Mutating a nanobody against a Roadblock/LAMTOR2 domain protein

The target is a bacterial Roadblock/LAMTOR2 domain-containing protein: MEKIQQILKNLSQELPGYVAGAIVEGEEGLTVVEERKVPDIDVQISAAYSVESLKFQERIVSSLNSSDKPKFILSISNNYLIITQPINNSNFYLHIITNREKSSLGIIIALLSRYEQILNKAISDWVL

The starting nanobody, numbered sequentially along its chain, is: EVQLVESGGGLVQAGGSLRLSCVASGISSDTDGVAWYRQPPGNERDWVATIVDDIILYADSVKGRFTVSRDNAKNTLYLQMNSLEPEDTATYYCWDINNVIWGQGTLVTVSS

The predicted pose of the binder on its target:
């Protein structure tokens, strides 16, 4: 658990525009680890709704191709870019809120690709 | 076993320059997915710069003064620090995202 927290803390410093982030268990949508740069943002609430939204996207994608799965959800608001993605081969999700003005999708995708991989390893070690 | 070894720290006057090295050794080590952090005396570690997928990101406090470069043949990441200020005084660490590992650190002291 400390390793997972340290990984998220490092991501929080490196990702431009980072506001808040969480690792979320997919069965009940419970936040396991969180890191807030903006303490007023309740990332647990946004993470739970975002995991539910991804579950609905799984149903949509499955109706198009029963073996297909969504890669992530991107929500764009006036002020935020919000990404929720599965941590592969696990029942956990990475949920990140960024300030839209200070961030870019290309940088988010590049950095989250690396961090997803090490989170996958760290979660595998923790669960086993 | 993956190891990161920082070097190049020392005492430098304000306005001066210094180049730090981070040498990665061991199985599957490389210089992509590596970051520089620094820990000022009595403070927490602060992010300085990251290289990921050939994208280089800098903390606002060092933009325009610090430059990251790499030599893949030597498996080495460099941090060129110019226009150094006393607030840049810190122990500088490299951190390997892929292996979740820190180096031992190299001390930089900037005197006025």
């Amino acid at each position: 658990m400390e390793k997972i927290q340290q990984i998220l803390k490092n991501l929080s410093q490196e990702l431009p525009g980072y506001v808040a982030g969480a690792i979320v268990e997919g069965e009940e949508g419970l936040t396991v680890v969180e890191e807030r740069k903006v303490p007023d943002i309740d990332v647990q609430i946004s993470a739970a709704y975002s995991v539910e939204s991804l579950k609905f996207q799984e149903r949509i994608v499955s109706s198009l191709n029963s073996s297909d799965k969504p890669k992530f959800i991107l929500s764009i608001s006036n002020n935020y870019l919000i990404i929720t993605q599965p941590i592969n081969n696990s029942n956990f999700y990475l949920h990140i809120i960024t300030n839209r003005e200070k961030s870019s999708l290309g940088i988010i995708i590049a950095l989250l690709s690396r961090y997803e991989q090490i989170l996958n390893k760290a979660i595998s070690d923790w669960v086993l | 076993e993956v190891q990161l070894v920082e070097s190049g720290g020392g005492l430098v006057q304000a306005g001066g320059s210094l180049r730090l090295s981070c040498v990665a050794s061991g199985i599957s080590s490389d210089t992509d997915g590596v970051a520089w952090y620094r820990q000022p005396p009595g403070n927490e570690r602060d992010w300085v710069a990251t290289i990921v997928d050939d994208i280089i990101l800098y903390a606002d406090s060092v933009k325009g003064r610090f430059t990251v470069s790499r030599d893949n043949a030597k498996n080495t990441l460099y941090l060129q620090m110019n226009s150094l200020e006393p607030e840049d005084t810190a122990t500088y660490y490299c951190w390997d995202i892929n292996n979740v590992i820190w180096g031992q650190g190299t001390l930089v002291t900037v005197s006025s």

All structures and outcomes here come from computational prediction, so real binding may differ.

Round 1. W95I, I97L and N98K change three CDR3 residues: Trp95 packs against the target's Asn10 and Tyr115, Ile97 against its Tyr115 and Ile118, and Asn98 hydrogen-bonds to its Arg114. Together they seem to diminish predicted affinity sharply. No reliable bound structure emerges. Losing a large ring and putting lysine near arginine are both plausible causes.

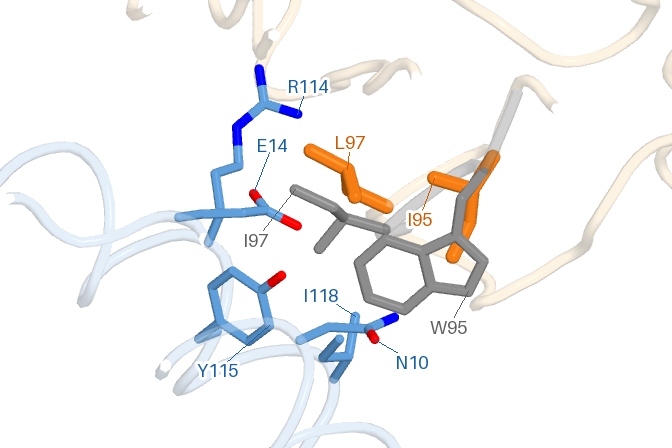
W95I and I97L, overlaid on the earlier pose near target Asn10, Tyr115 and Ile118, with old side chains gray, new ones orange and target residues blue. Each close-up shows one of several predicted models, with close polar atoms joined by dashes; the text counts only contacts that most of the models share.

Round 2. D53I replaces a CDR2 aspartate that forms a salt bridge with the target's Arg114. The variant is expected to fall far short of the working design, still the starting sequence. Its placement on the target becomes uncertain, probably because isoleucine cannot pair with arginine's positive charge.

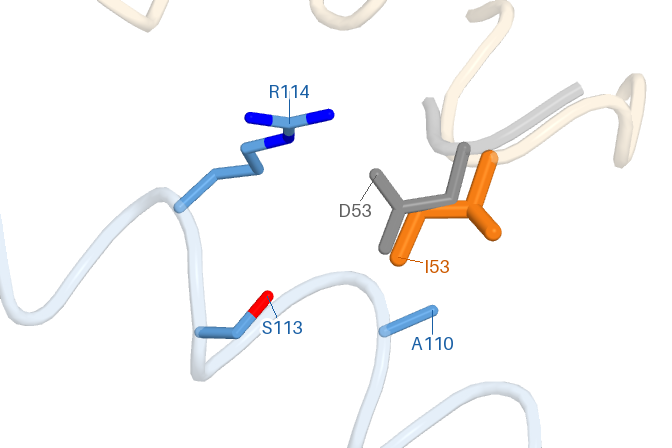
D53I beside target Ala110, Ser113 and Arg114.

Round 3. G33F changes a CDR1 glycine that only grazes the target's Arg114, and V52T a CDR2 valine resting on its Leu111 and Arg114. The predicted result is a tie, so neither is kept. Phe33 reaches target Leu111, Arg114 and Tyr115, but the more polar Thr52 makes no lasting contact. The binder also loses Asp53's salt bridge and some packing on target Glu14, so gains and losses may cancel.

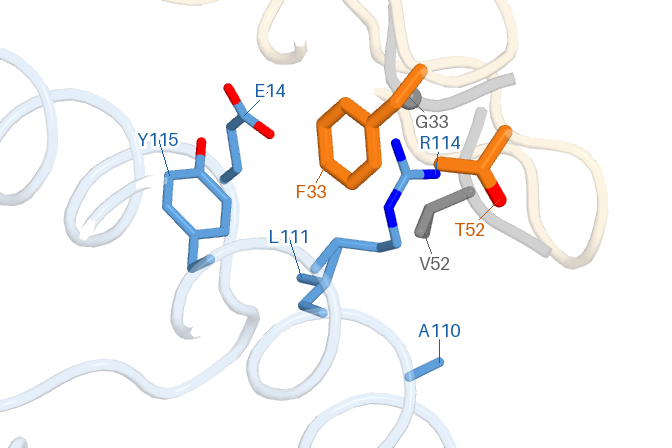
G33F and V52T near target Leu111, Arg114 and Tyr115.

Round 4. T50V alters a CDR2 threonine that packs against the target's Glu14 and hydrogen-bonds to it. In the model, this variant may well bind far less tightly than the working design. It finds no dependable pose. Valine has nearly threonine's shape but no hydroxyl, which points to the hydrogen bond as the important feature.

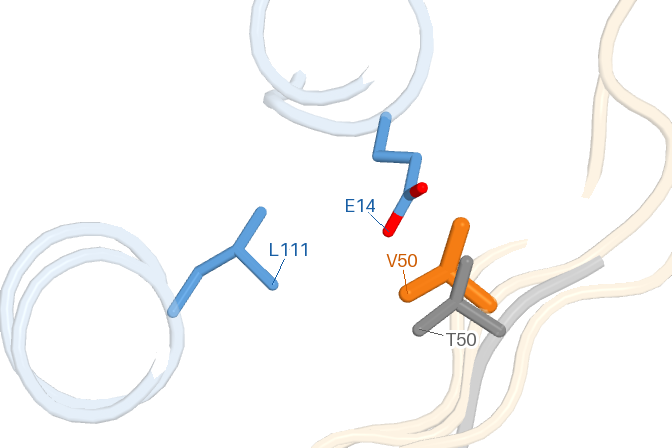
T50V, overlaid on the earlier pose, with target Glu14 and Leu111.

Round 5. D53M, L57H and I97Y replace the binder's Asp53, paired with target Arg114; Leu57, which covers target Pro16 and Ile107 from CDR2; and Ile97, against target Tyr115 and Ile118. With these, the binder likely ranks below the working design in predicted binding. Met53 packs on target Ala110, His57 hydrogen-bonds to the backbone of target Glu14, and Tyr97 to Glu14 as well. Apparently these additions cannot repay the lost salt bridge and hydrophobic packing.

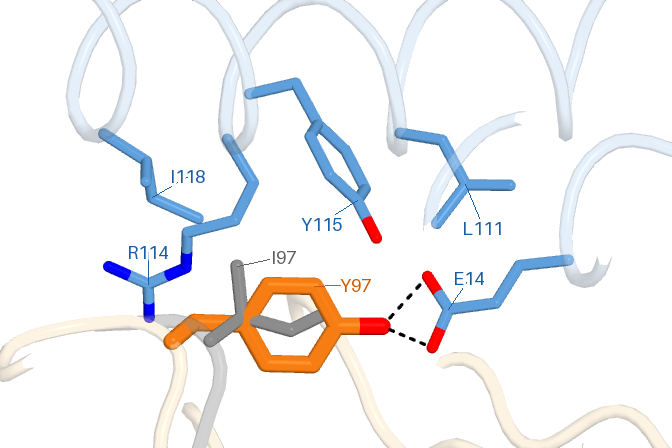
I97Y among target Glu14, Tyr115 and Ile118.

Round 6. W95V changes only the CDR3 tryptophan lying against the target's Asn10 and Tyr115. Here's what it does in the prediction: it lowers affinity steeply. The complex can no longer be modelled with confidence. Valine is presumably too small to span these two helical residues, which could also explain round 1.

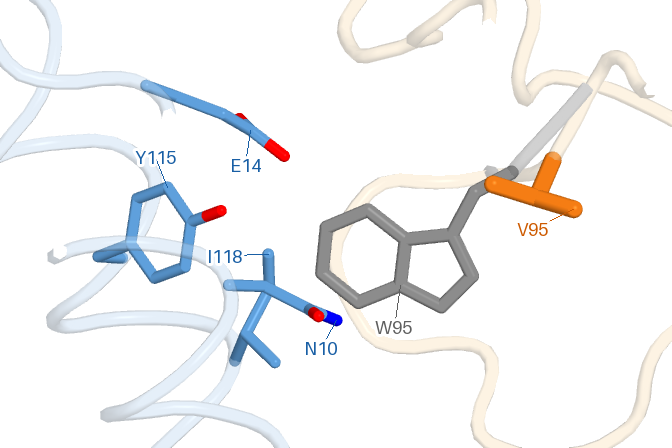
W95V near target Asn10 and Tyr115.

Round 7. L57F and W95Q replace the binder's leucine on target Pro16 and Ile107 and its tryptophan on target Asn10 and Tyr115. The pair seems to cut computed affinity drastically. Again there is no trustworthy pose. Isoleucine, valine and glutamine at position 95 all share this result, so the missing ring is the likelier cause and Phe57 cannot be judged.

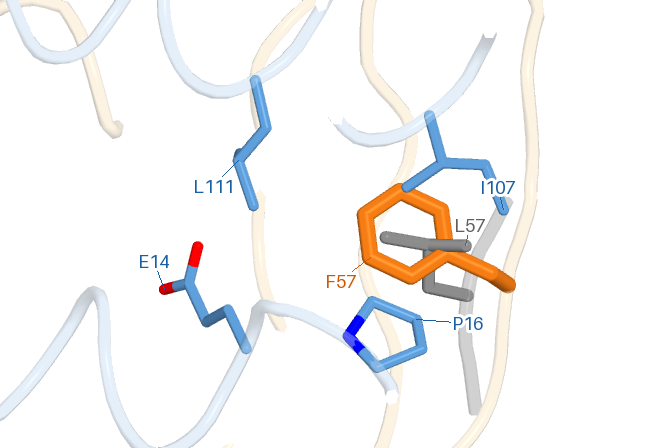
L57F near target Pro16, Ile107 and Leu111.

Round 8. T31L, G33F and V52L change CDR1's Thr31, which has no steady contact; Gly33, at the fringe of target Arg114; and Val52, on target Leu111 and Arg114. Given these mutations, the variant is expected to surpass the working design, and it takes over that role. Phe33 packs against target Leu111, Arg114, Tyr115 and Ile118, Leu52 adds target Ala110, and Leu31 stays clear. Compared with round 3, a hydrophobic residue at 52 may suit this helix better, though T31L also differs.

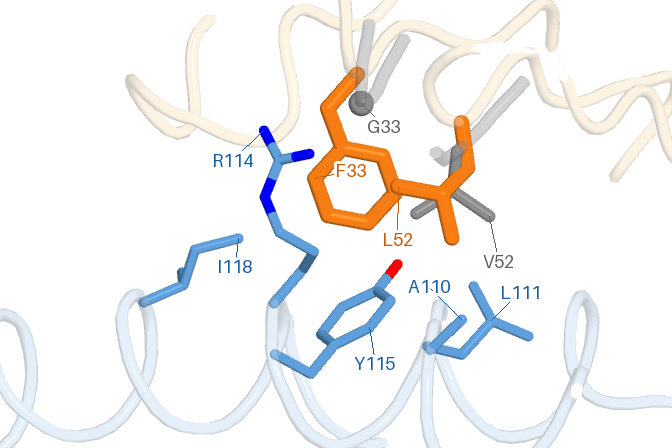
G33F and V52L against target Ala110, Leu111, Arg114, Tyr115 and Ile118.

Round 9. F33P and N98Y replace the binder's Phe33, with its broad hold on that helix, and Asn98, which hydrogen-bonds to target Arg114. The computed verdict against the working design is much worse. Pro33 touches only Arg114, while Tyr98 packs on target Gln117 instead of making the hydrogen bond. Either loss could be responsible.

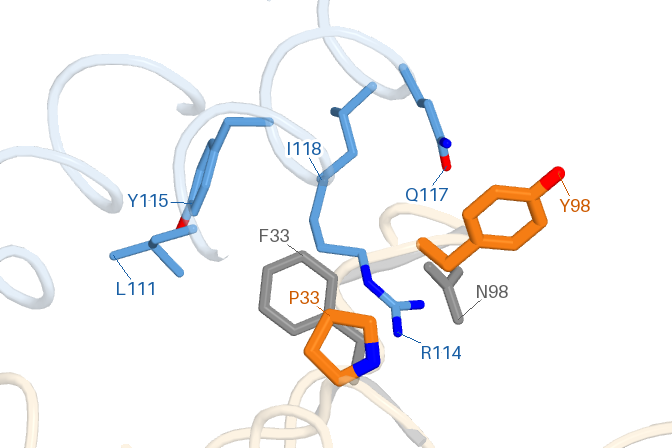
F33P and N98Y near target Arg114, Tyr115 and Gln117.

Round 10. F33M, L57G and I97D alter three hydrophobic binder residues: Phe33 on the target's Leu111 to Ile118 stretch, Leu57 on its Ile107, and Ile97 on its Tyr115 and Ile118. This variant may well bind far more weakly, by prediction. Met33 keeps only Arg114 and Tyr115, and Gly57 loses contact. Asp97 hydrogen-bonds to Tyr115 but sits near the target's negative Glu14, so repulsion probably compounds the thinner packing.

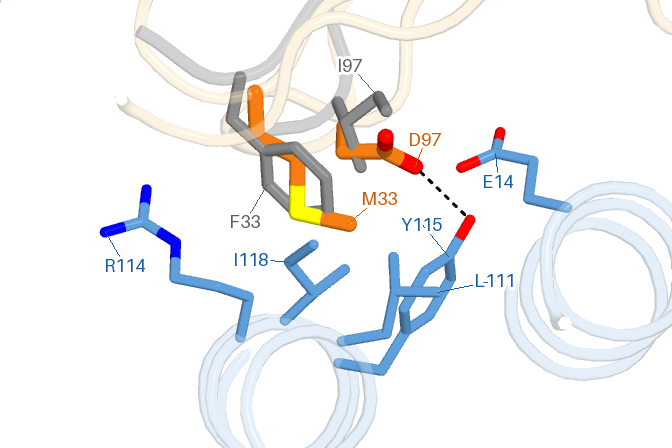
F33M and I97D near target Glu14, Arg114 and Tyr115.

Round 11. V100A trims a CDR3 valine that packs on the target's Lys3 and Ile7. With it, the binder likely ranks higher in modelled binding, and the mutation is carried forward. Ala100 touches target Ile118 and makes a backbone hydrogen bond to Lys3. Binder Trp95 gains a hydrogen bond to target Tyr115, and Ile97 reaches target Arg114, although Asp32 loses its salt bridge to that arginine and Phe33 loses some packing. The smaller side chain may let CDR3 settle more snugly.

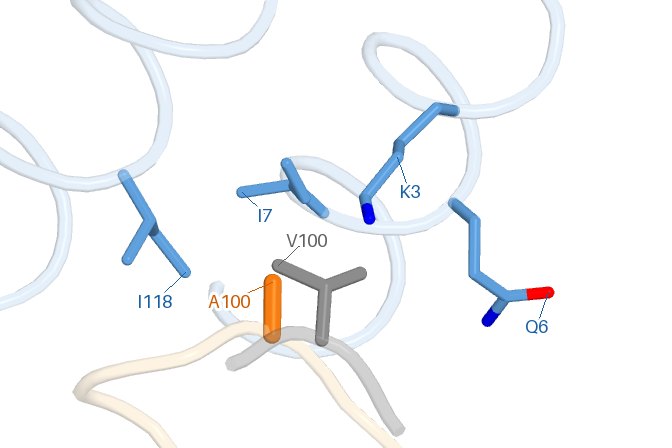
V100A among target Lys3, Gln6, Ile7 and Ile118.

Round 12. F33L changes the binder's Phe33, now packing only on target Arg114, and I55V changes CDR2's Ile55, which just brushes target Ile107. Their predicted effect is a large drop in affinity. Leu33 still meets Arg114 and Val55 makes no steady contact. Asp53 regains its salt bridge, but binder Leu57, Ile97 and Ala100 each lose a contact. These scattered changes do not readily explain so large a fall.

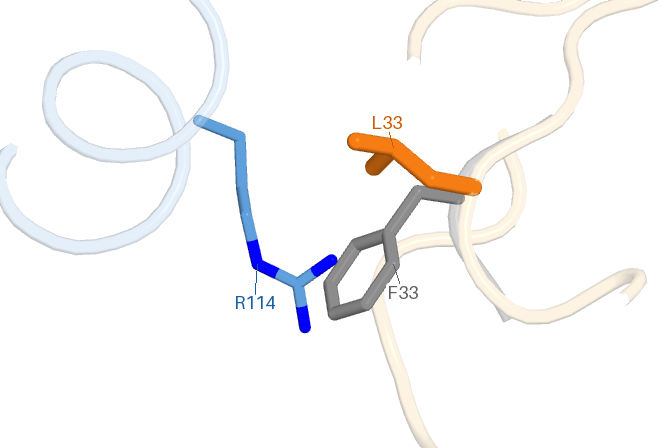
F33L beside target Arg114.

Round 13. I97V shortens the CDR3 isoleucine resting on the target's Arg114 and Tyr115. It seems to diminish affinity in the model. Val97 packs on Tyr115 and Ile118, and the binder's Asp32 and Phe33 recover earlier contacts, while Trp95's hydrogen bond and Ala100's packing disappear. This largely reverses the rearrangement of round 11, suggesting that isoleucine's extra carbon supports it.

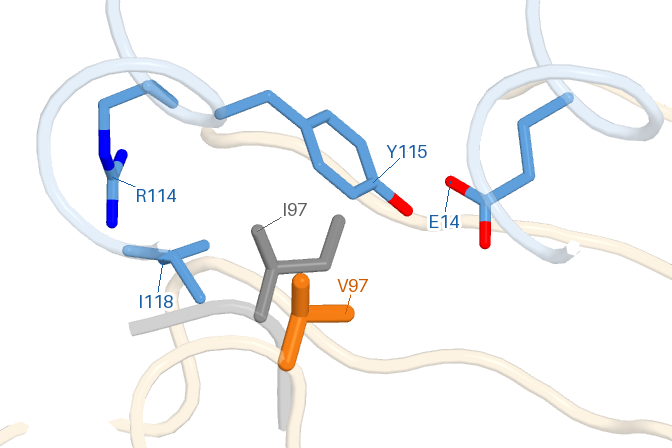
I97V near target Arg114, Tyr115 and Ile118.

Round 14. F33A and L52V shrink the binder's Phe33, on target Arg114, and Leu52, on target Ala110 and Leu111. The variant is expected to outperform the working design, and it replaces it. Both smaller residues keep those contacts. Binder Asp32 and Asp53 now each form a salt bridge with Arg114, and Ile55 packs on target Ile107. Less bulk may let the aspartates close around the arginine, though neither mutation can be credited separately.

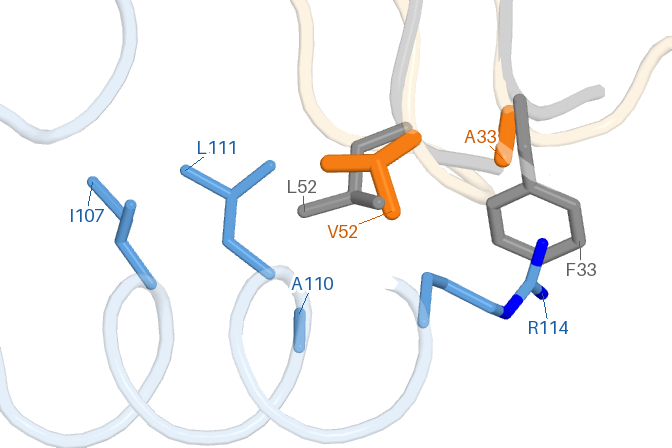
F33A and L52V near target Ile107, Ala110, Leu111 and Arg114.

Round 15. D32T replaces the CDR1 aspartate in one of those salt bridges to target Arg114. Predicted binding comes out about equal, and the working design keeps Asp32. Thr32 hydrogen-bonds to the same arginine, so a neutral polar partner appears sufficient here, perhaps because Asp53 still supplies a negative charge.

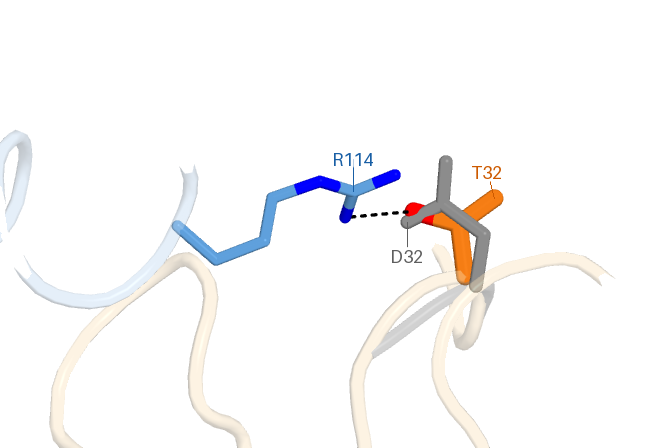
D32T beside target Arg114.

Round 16. N98Y replaces the CDR3 asparagine that hydrogen-bonds to the target's Arg114. Taken alone, it may well leave the modelled binder far weaker than the working design. Tyr98 only skims target Gln117 and Ile118. The ring apparently gives up a well-placed hydrogen bond for little packing, which may also account for much of round 9.

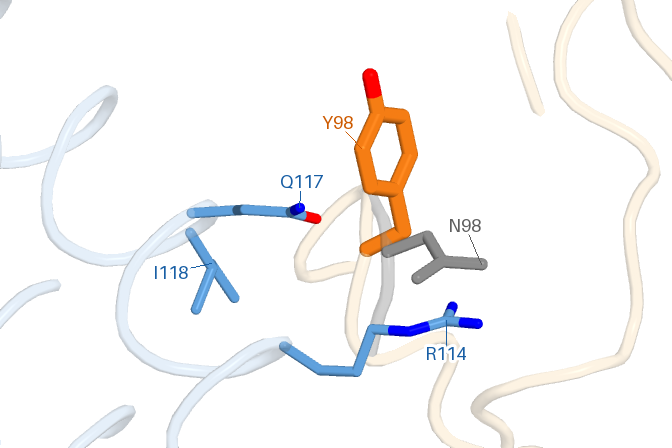
N98Y near target Arg114, Gln117 and Ile118.

The best design overall comes from round 14. It differs from the start by T31L, G33A and V100A, has a confidently modelled interface, and is predicted to bind far better: EVQLVESGGGLVQAGGSLRLSCVASGISSDLDAVAWYRQPPGNERDWVATIVDDIILYADSVKGRFTVSRDNAKNTLYLQMNSLEPEDTATYYCWDINNAIWGQGTLVTVSS

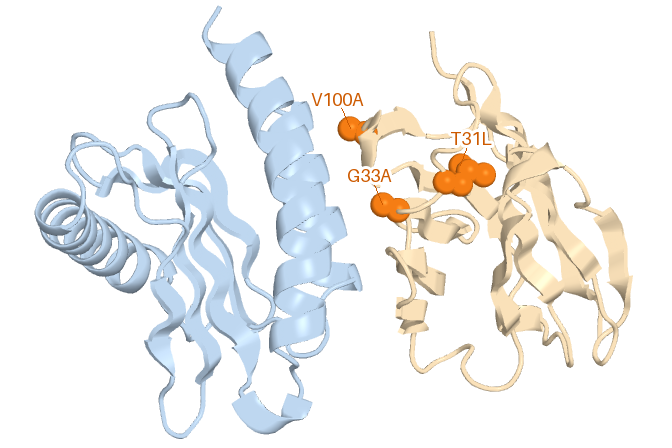
The final complex, with the target pale blue, the binder pale orange and side chains that differ from the start as orange spheres.

What does this target want? The predictions favor polar partners around its Arg114: aspartate at binder position 53, asparagine at 98, and aspartate or threonine at 32. Its Glu14 is best met by the hydroxyl of binder Thr50. Framework Tyr37, Glu44 and Trp47 also hold that helix, between target Lys9 and Glu14, though none is tested by mutation.

The predictions also favor tryptophan at binder position 95, bridging target Asn10 and Tyr115, and isoleucine at 97. Aliphatic residues at 52, 55 and 57 cover the target's Pro16, Ile107, Ala110 and Leu111. Alanine is preferred over valine at 100, and alanine at 33 does best in combination with Val52.

The changes to avoid, on these predictions, are removing the ring at 95, putting hydrophobic residues in place of the polar ones at 50, 53 or 98, shortening Ile97 and, less certainly, placing a negative charge near the target's Glu14.